Swapping side chains on a minibinder for a DUF2808 protein

The target is a DUF2808 domain-containing protein from Verrucomicrobiota.

Target sequence: MNFIHSLAHNLRLALCYAGLPRKSFFMRLPALLLALTLGSTSAFAGGIEVVRLLPEYMPAASFMRVSEYFNGKENTRGATILRTQPASREGFYFNLRTKSDTAIEVAWIELQIITPVSPEARTESFAISLPRGSHLTRFGLTGKDWPSPQARPVAWKIRLLSADGAELATQQSFLWSKPDASAPAPKKAE

Starting binder: SEEERLEMYKELIELISDLEQEKELDGDLKNFYRYVNTAKIVLERKGIAELEYDEERDELIVEIN

Backbone model:
């Protein structure tokens, strides 16, 4: 109750700056909660399920494990970790948990992302292998490819692709899902 | 739809919150201005909102289309 009122109050204040009426926020809150639960299953295709995707900045310290003090090797606890700058652990990650009916020897993660530093989208591709069952993959823009711990993506889209390029799963942020504002339709040249 | 509008408002509030946090943490505001410019261009390109930073009042101004 109090959290919901606080969220509605914050929306009201922002809309007051924009000059919009407040009334629409109170009548749609239950539908918003329902929509969040329904979105968890939308990416199922080809015998693979996206169980969870958590975008998150991760500092270098978050990857340190006690065993590394003894053997000098990063302990990933069975996760696959993919970095745009392999020598830099800190960055903005997409923490992807999948559940696959079969092992997938060759797959790709395509990330399209608009970062705080430029409105031009950048595309990153990561080669992966996915075992049968549940698996965690952390992939991210690290080191010099990410501007600060406080920065967050403006928009993003992730596709999981088979070796042949078929789309196995997809997830995207709300702003990515909105089409660009249309110019008037061009006249036919003929 | 009204459901799409509520999701839009949620995303705008989160974006504004992120911009305010960058403003508080960026001493010379260079990263903040870059972030505002990026957000402004994306919101305008999507036809969602117009975003400006009012330096005199130290306020982010959002006008939803």
């Amino acid at each position: 109750m109090n959290f919901i009122h606080s969220l509605a109050h914050n929306l009201r204040l922002a809309l007051c700056y924009a000059g919009l009426p407040r009334k629409s926020f109170f009548m749609r809150l239950p539908a918003l909660l329902l929509a969040l639960t329904l979105g968890s299953t939308s990416a199922f295709a080809g015998g693979i399920e996206v169980v969870r995707l958590l975008p998150e900045y991760m500092p270098a310290a978050s990857f340190m494990r006690v065993s590394e003090y003894f053997n000098g090797k990063e302990n990933t606890r069975g996760a696959t970790i993919l970095r745009t700058q392999p020598a830099s652990r800190e960055g903005f990650y997409f923490n992807l948990r999948t559940k696959s009916d079969t092992a997938i020897e060759v797959a790709w993660i395509e990330l399209q992302i608009i970062t705080p530093v430029s409105p031009e989208a950048r595309t990153e591709s990561f080669a992966i292998s996915l075992p049968r069952g549940s698996h965690l993959t952390r992939f991210g823009l690290t080191g010099k490819d990410w501007p600060s711990p406080q920065a967050r993506p403006v928009a993003w889209k992730i596709r999981l692709l088979s070796a042949d390029g078929a789309e196995l799963a997809t997830q995207q942020s709300f702003l990515w899902s909105k089409p660009d504002a249309s110019a008037p339709a061009p006249k036919k040249a003929e | 739809s009204e459901e799409e509008r509520l999701e839009m408002y949620k995303e705008l509030i989160e974006l504004i919150s992120d911009l305010e946090q960058e403003k508080e943490l960026d001493g010379d505001l260079k990263n903040f201005y870059r972030y505002v410019n990026t957000a402004k261009i994306v919101l305008e390109r999507k036809g969602i909102a117009e975003l400006e930073y009012d330096e005199e009042r130290d306020e982010l101004i959002v006008e939803i289309n």

All structures and binding changes here are computer predictions, not lab measurements.

What does E63N do to the starting binder? It scores about the same. Neither Glu63 nor its replacement, on the binder's second strand, keeps steady contact with the target. The pose shifts, but the starting design stays.

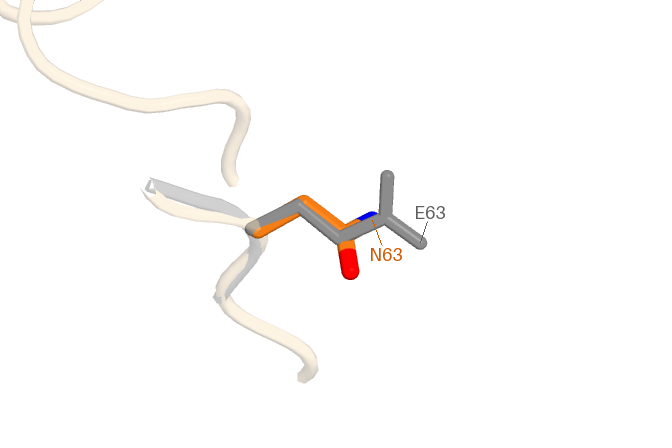
E63N, with the old binder laid onto the new pose and no target residue near enough to draw; close-ups show old side chains in gray, new ones in orange and target residues in blue. These views use one predicted model apiece and draw its polar contacts as dashes; a bond that most other predictions lack is treated as absent in the text.

How do E3I, E4L and G47D fare together? They make a poorer predicted binder, with no reliable pose. In the first helix, Glu3 has no lasting contact, but Glu4 forms a salt bridge with the target's Lys178 that leucine cannot keep. That loss may matter, though so may replacing the flexible loop residue Gly47, which grazes the target's Ala181.

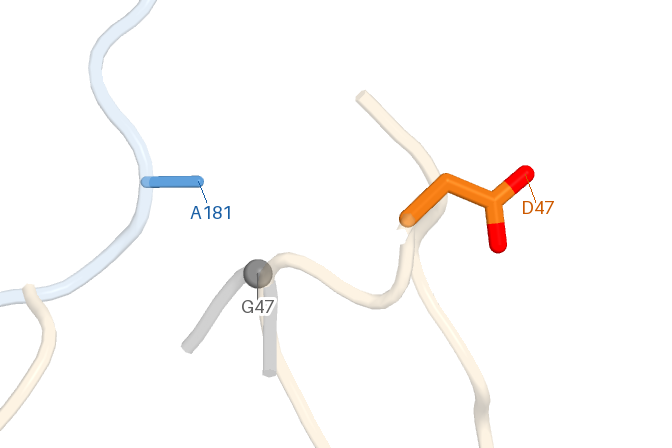
G47D near target Ala181, overlaid on the earlier pose.

What about R34T, in the second helix? The score is essentially unchanged, and the swap is dropped. Threonine rests against the target's Val117 as Arg34 does, in a shifted pose, so this contact appears to need neither length nor charge.

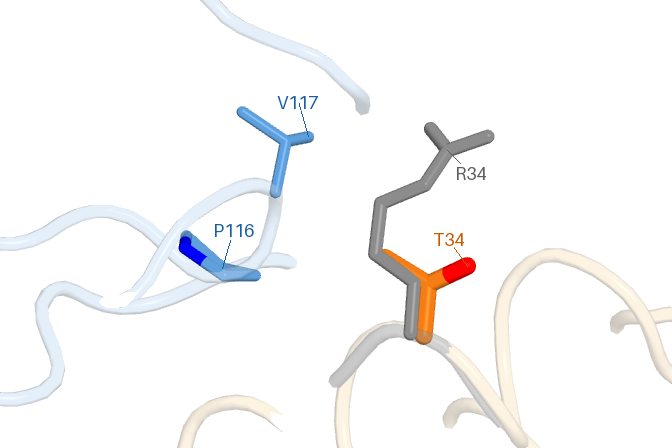
R34T with target Pro116 and Val117.

Does E59Y make a difference? It scores level with the start and is not kept. Glu59, on the second strand, has no steady partner on the target, and the variant's placement is too uncertain to say whether tyrosine finds one.

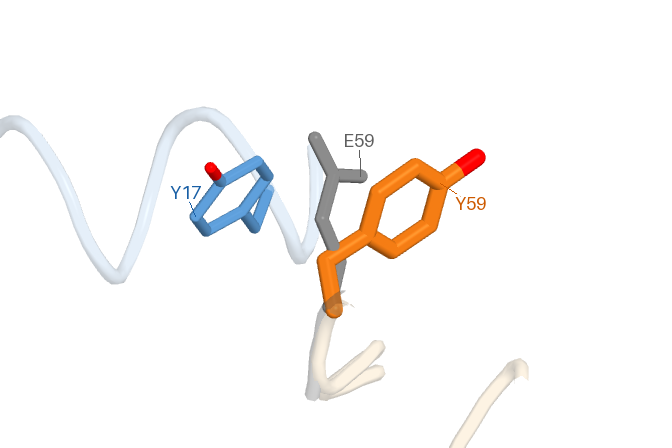
E59Y near target Tyr17, overlaid on the earlier pose.

What happens with T38V? Predicted binding holds roughly steady, and the start remains the best design so far. Thr38, in the second helix, hydrogen-bonds to the backbone of the target's Pro116 and Ser118 and lies against both and Pro119. Valine has a similar shape without the hydroxyl, so fit may count for more than polarity, although its pose is uncertain.

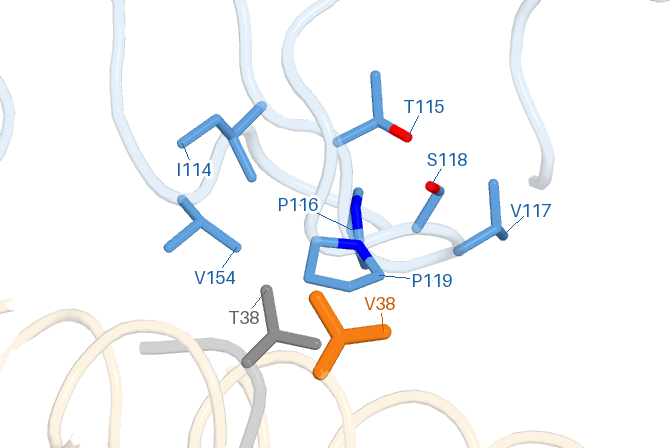
T38V with target residues Ile114 through Pro119 and Val154.

How does the trio L6Q, R45K and V62W compare? It scores below the start and has no dependable pose. Leu6 lacks a steady contact, and Val62 only brushes the target's Tyr17. Arg45, in the second helix, hydrogen-bonds to the backbones of the target's Pro119 and Ala181 and leans on Asp180. Lysine retains the charge but not the broad guanidinium tip, which is one possible cost among three swaps.

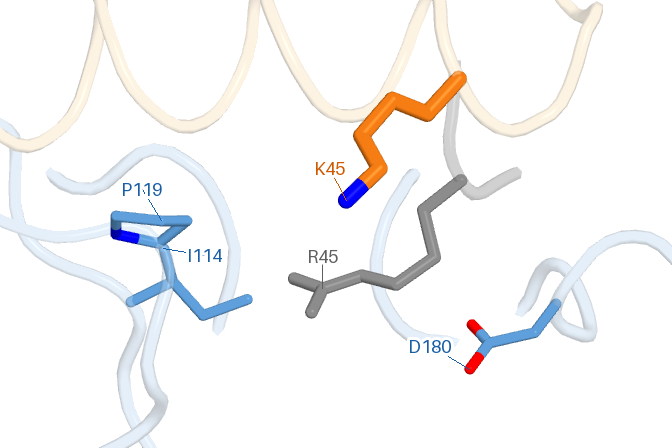
R45K with target Ile114, Pro119 and Asp180, overlaid on the earlier pose.

And R45M on its own? This variant is predicted to bind more weakly, and it cannot be placed with confidence. Methionine is long, but its side chain cannot donate a hydrogen bond to the target's Pro119 backbone. Together with the lysine variant, this suggests the site favors arginine's particular reach and bonding.

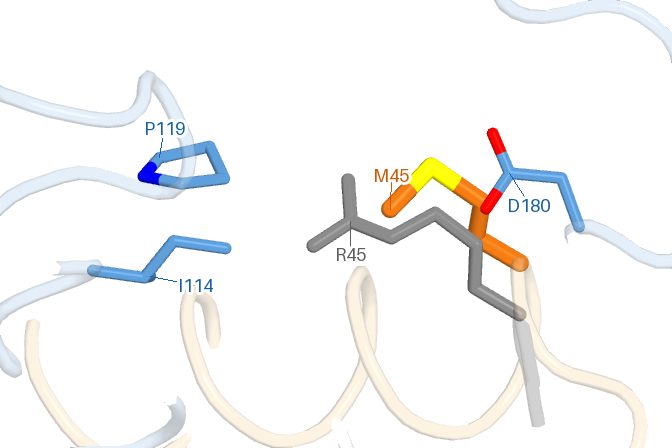
R45M with target Ile114, Pro119 and Asp180.

Where does T38W land? It is inferior by the score. No trustworthy pose emerges, but Thr38 sits close against the target's Pro116 to Pro119 loop, and a space that seems to accept valine may be too small for an indole ring.

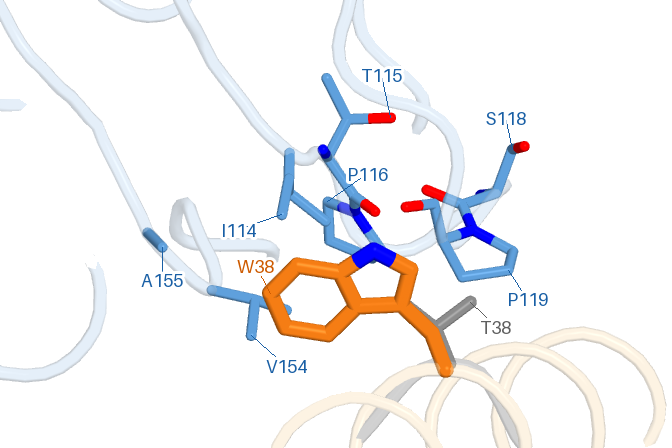
T38W with target residues including Pro116, Ser118 and Pro119, overlaid on the earlier pose.

What comes of pairing K10L with T38I? The pair is computed to be unfavorable, again without a settled pose. Lys10, in the first helix, hardly reaches the target's Leu36. Isoleucine at 38 loses the hydroxyl and is one carbon larger than valine, which fits the idea of a tight space, but K10L could share the blame.

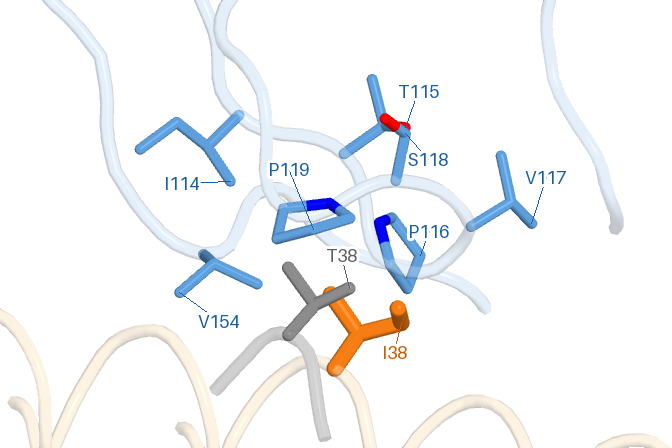
T38I with target residues Ile114 through Pro119 and Val154.

What follows from E11Y with R34K? The result is a better predicted binder and becomes the best design so far. Glu11, in the first helix, lies against the target's Phe174. Tyrosine keeps that contact, adds Leu175 and hydrogen-bonds to the Val154 backbone, while Lys34 still meets Val117. As the pose shifts, the binder's Val42 gains the target's Pro119 and Leu175, and its Lys46 also reaches Leu175. Broader nonpolar packing may explain the gain, though neither swap is tested alone.

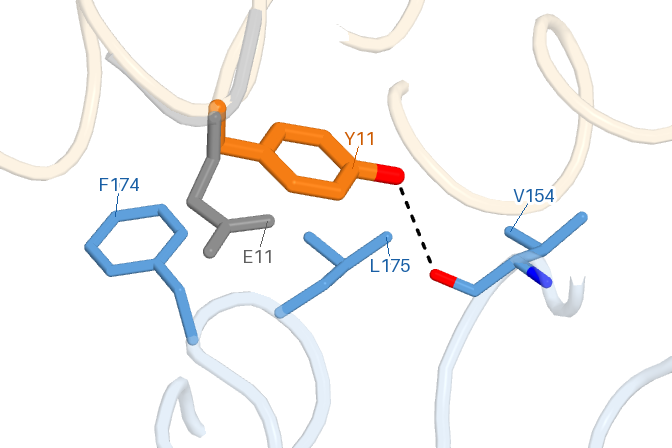
E11Y with target Val154, Phe174 and Leu175, the old binder laid onto the new pose.

What do E3L, D18S and N31L do on that background? The design scores above its parent, and all three carry forward. Ser18, in the first helix, settles against the target's Arg152, which the aspartate only skims in the parent. Leu31 comes just within reach of the target's Pro147 and Ser148, and Leu3 has no steady contact. In the shifted pose, the binder's Tyr35 also meets Pro147, while its Glu22 loses a hydrogen bond to Gln150. A small serine may let the helix sit closer.

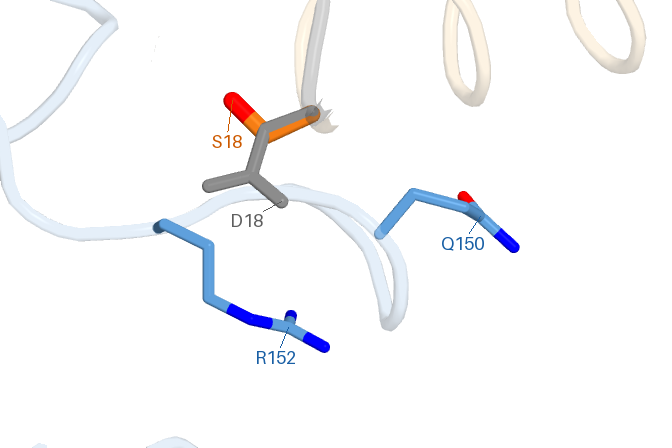
D18S with target Gln150 and Arg152, the old binder laid onto the new pose.

How does E63N behave in this design? It is predicted to bind far more tightly and is adopted. Glu63 grazes the target's Tyr17, while Asn63 has no stable contact. Elsewhere, the binder's Ser18 gains a hydrogen bond to the target's Gln150 backbone, Leu31 takes over Pro147 from Tyr35, and Tyr35 trades a bond to Ser148 for a backbone bond with Pro116. The contacts at 63 do not explain so large a gain. Since the same swap is neutral in the first step, its effect evidently depends on the rest of the binder.

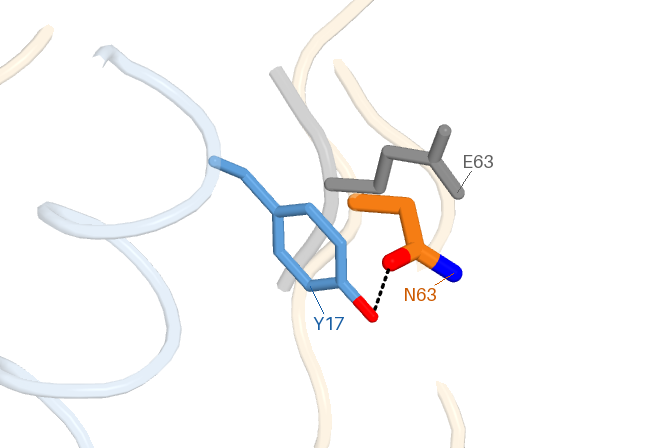
E63N with target Tyr17.

What is the effect of E4R plus I16V? The pair scores far below the best design so far. Arg4 hydrogen-bonds to the target's Ser177, but it replaces the salt bridge to Lys178 with two neighboring positive charges. Position 16 has no steady contact either way. The pose moves, and the three contacts just gained by the binder's Ser18, Leu31 and Tyr35 disappear. Repulsion is a plausible cause, though I16V could affect the helix itself.

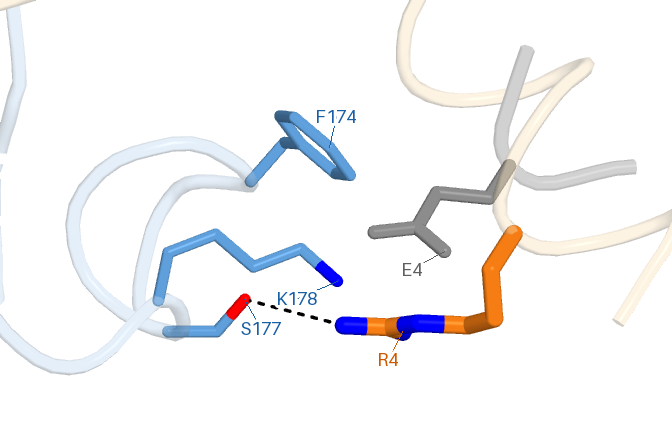
E4R with target Phe174, Ser177 and Lys178.

How do E7Q, R45W and I48V turn out? They give a much poorer predicted binder with no clear pose. In the parent, Glu7 lies on the target's Phe174, Ile48 lightly touches Phe174, Leu175 and Lys178, and Arg45 meets Asp180 and Ala181. A bulky, uncharged tryptophan at 45 is a reasonable suspect, given the methionine result, but the swaps cannot be separated.

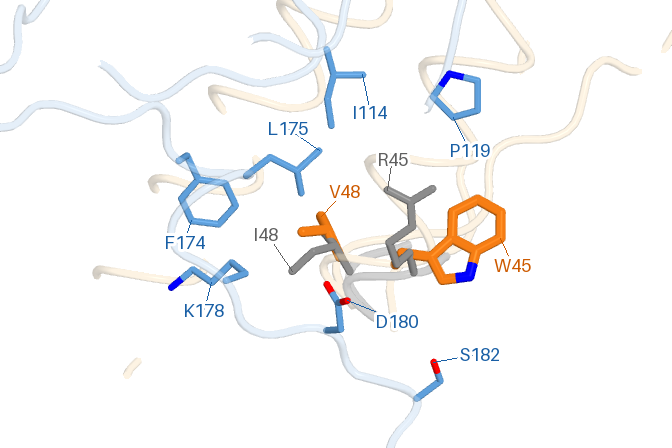
R45W and I48V with target residues including Pro119, Leu175, Lys178 and Asp180, overlaid on the earlier pose.

What about S17G, A39E and L60F? This set is far inferior by the score, and its placement is unreliable. Ser17 and Leu60 have no steady target contact, and Ala39 just reaches the target's Val154, so contacts explain little. Glycine may loosen the first helix, or glutamate may bring unwelcome charge near the valine.

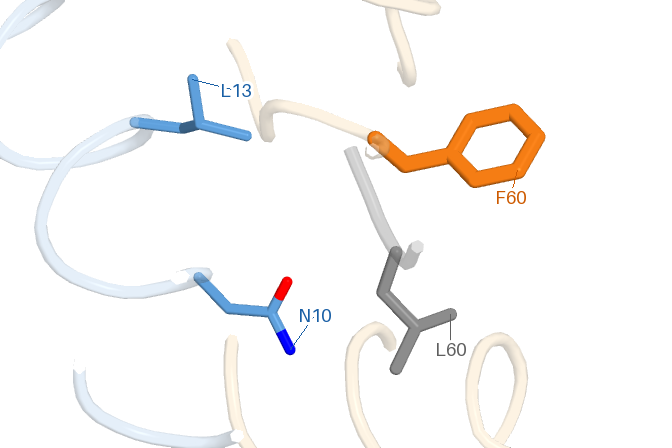
L60F near target Asn10 and Leu13, overlaid on the earlier pose.

How does the first helix take M8R, K10F and S17D? The combination is computed to be unfavorable. Arg8 lies against the target's Phe174 as Met8 does, in a shifted pose, while positions 10 and 17 stay without steady contacts. The contacts give no clear cause, though neutral methionine may suit that ring better.

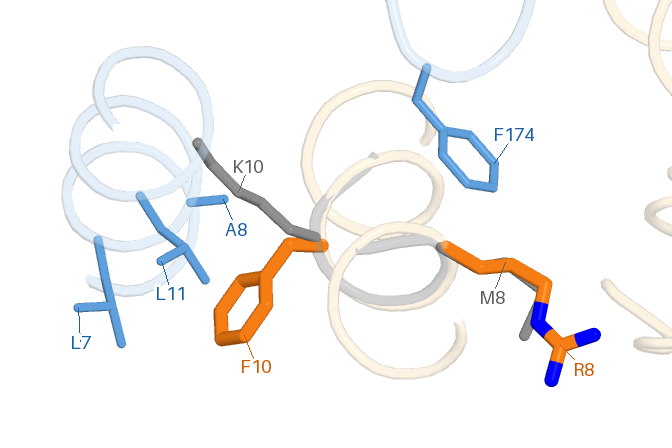
K10F and M8R with target Leu7, Ala8, Leu11 and Phe174, the old binder laid onto the new pose.

What happens with Y11E, D26A and I64V? The variant is superior by the score and becomes the best design so far. The restored Glu11 gives up tyrosine's bond to the target's Val154, but rests on Ser173 and Phe174 and hydrogen-bonds to the backbone of Phe174 and Leu175. A carboxylate suits the exposed amides at the start of a helix like this one. The pose shifts, with the binder's Lys46 gaining a bond to the Leu175 backbone and its Val42 leaving that residue. Positions 26 and 64 have no steady contact but could act indirectly. Each residue at 11 features in a gain, so the preference may depend on context.

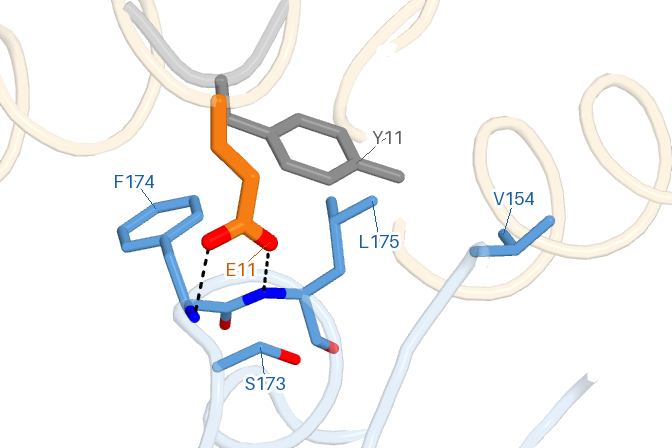
Y11E with target Val154, Ser173, Phe174 and Leu175.

Where do E7Q, K34S and Y35T leave things? The variant is predicted to bind much more weakly and is set aside. Gln7 lies more fully on the target's Phe174, and Ser34 bonds to the Pro116 backbone. But Tyr35 spans the target's Pro116, Ala151 and Val154 and bonds to the backbones of Pro116 and Arg152, whereas threonine only rests on Pro116. The binder's Ser18 and Thr38 also lose hydrogen bonds as the pose moves. Removing the ring is the likeliest cause, though it is not isolated.

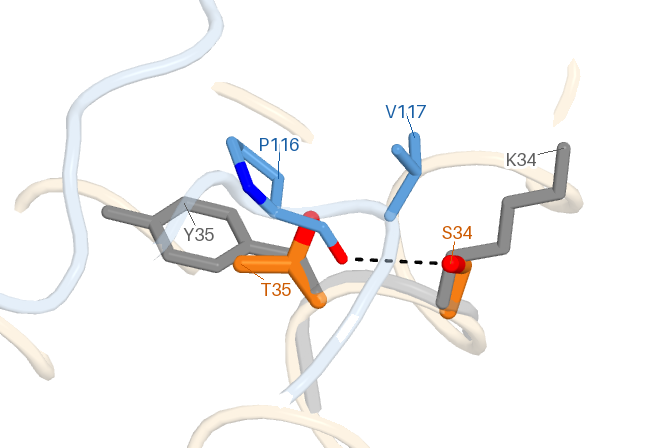
Y35T and K34S with target Pro116 and Val117, the old binder laid onto the new pose.

The best design overall carries E3L, D18S, D26A, N31L, R34K, E63N and I64V, with glutamate back at 11. It scores far above the start, and its interface is confidently predicted.

Final binder: SELERLEMYKELIELISSLEQEKELAGDLKLFYKYVNTAKIVLERKGIAELEYDEERDELIVNVN

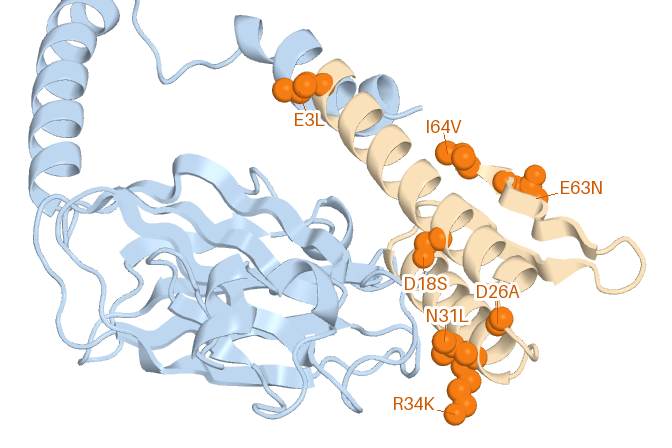
The final complex, with the target pale blue, the binder pale orange and side chains that differ from the start as orange spheres.

The predictions favor a binder whose second helix lies along the target's Ile114 to Pro119 stretch. That calls for a large aromatic, Tyr35, reaching across to Arg152 and Val154, a small branched residue at 38, nonpolar Ile41 and Val42 by Pro119, and arginine at 45. The binder's Leu43, Lys46 and Ile48 cover the target's Leu175, with the lysine also pairing with Asp180.

In the first helix, the models favor Met8 against the target's Phe174, a side chain at 11 that can both pack there and bond to nearby backbone, and a small polar Ser18 by Gln150 and Arg152. The binder's Leu31 adds a nonpolar contact with Pro147, and Asn63 helps in the later background without a steady contact of its own. The predictions argue against bulk at 38 and replacing Arg45. More tentatively, since these changes come with other swaps, they disfavor shrinking Tyr35 and putting positive charge at 4, beside the target's Lys178.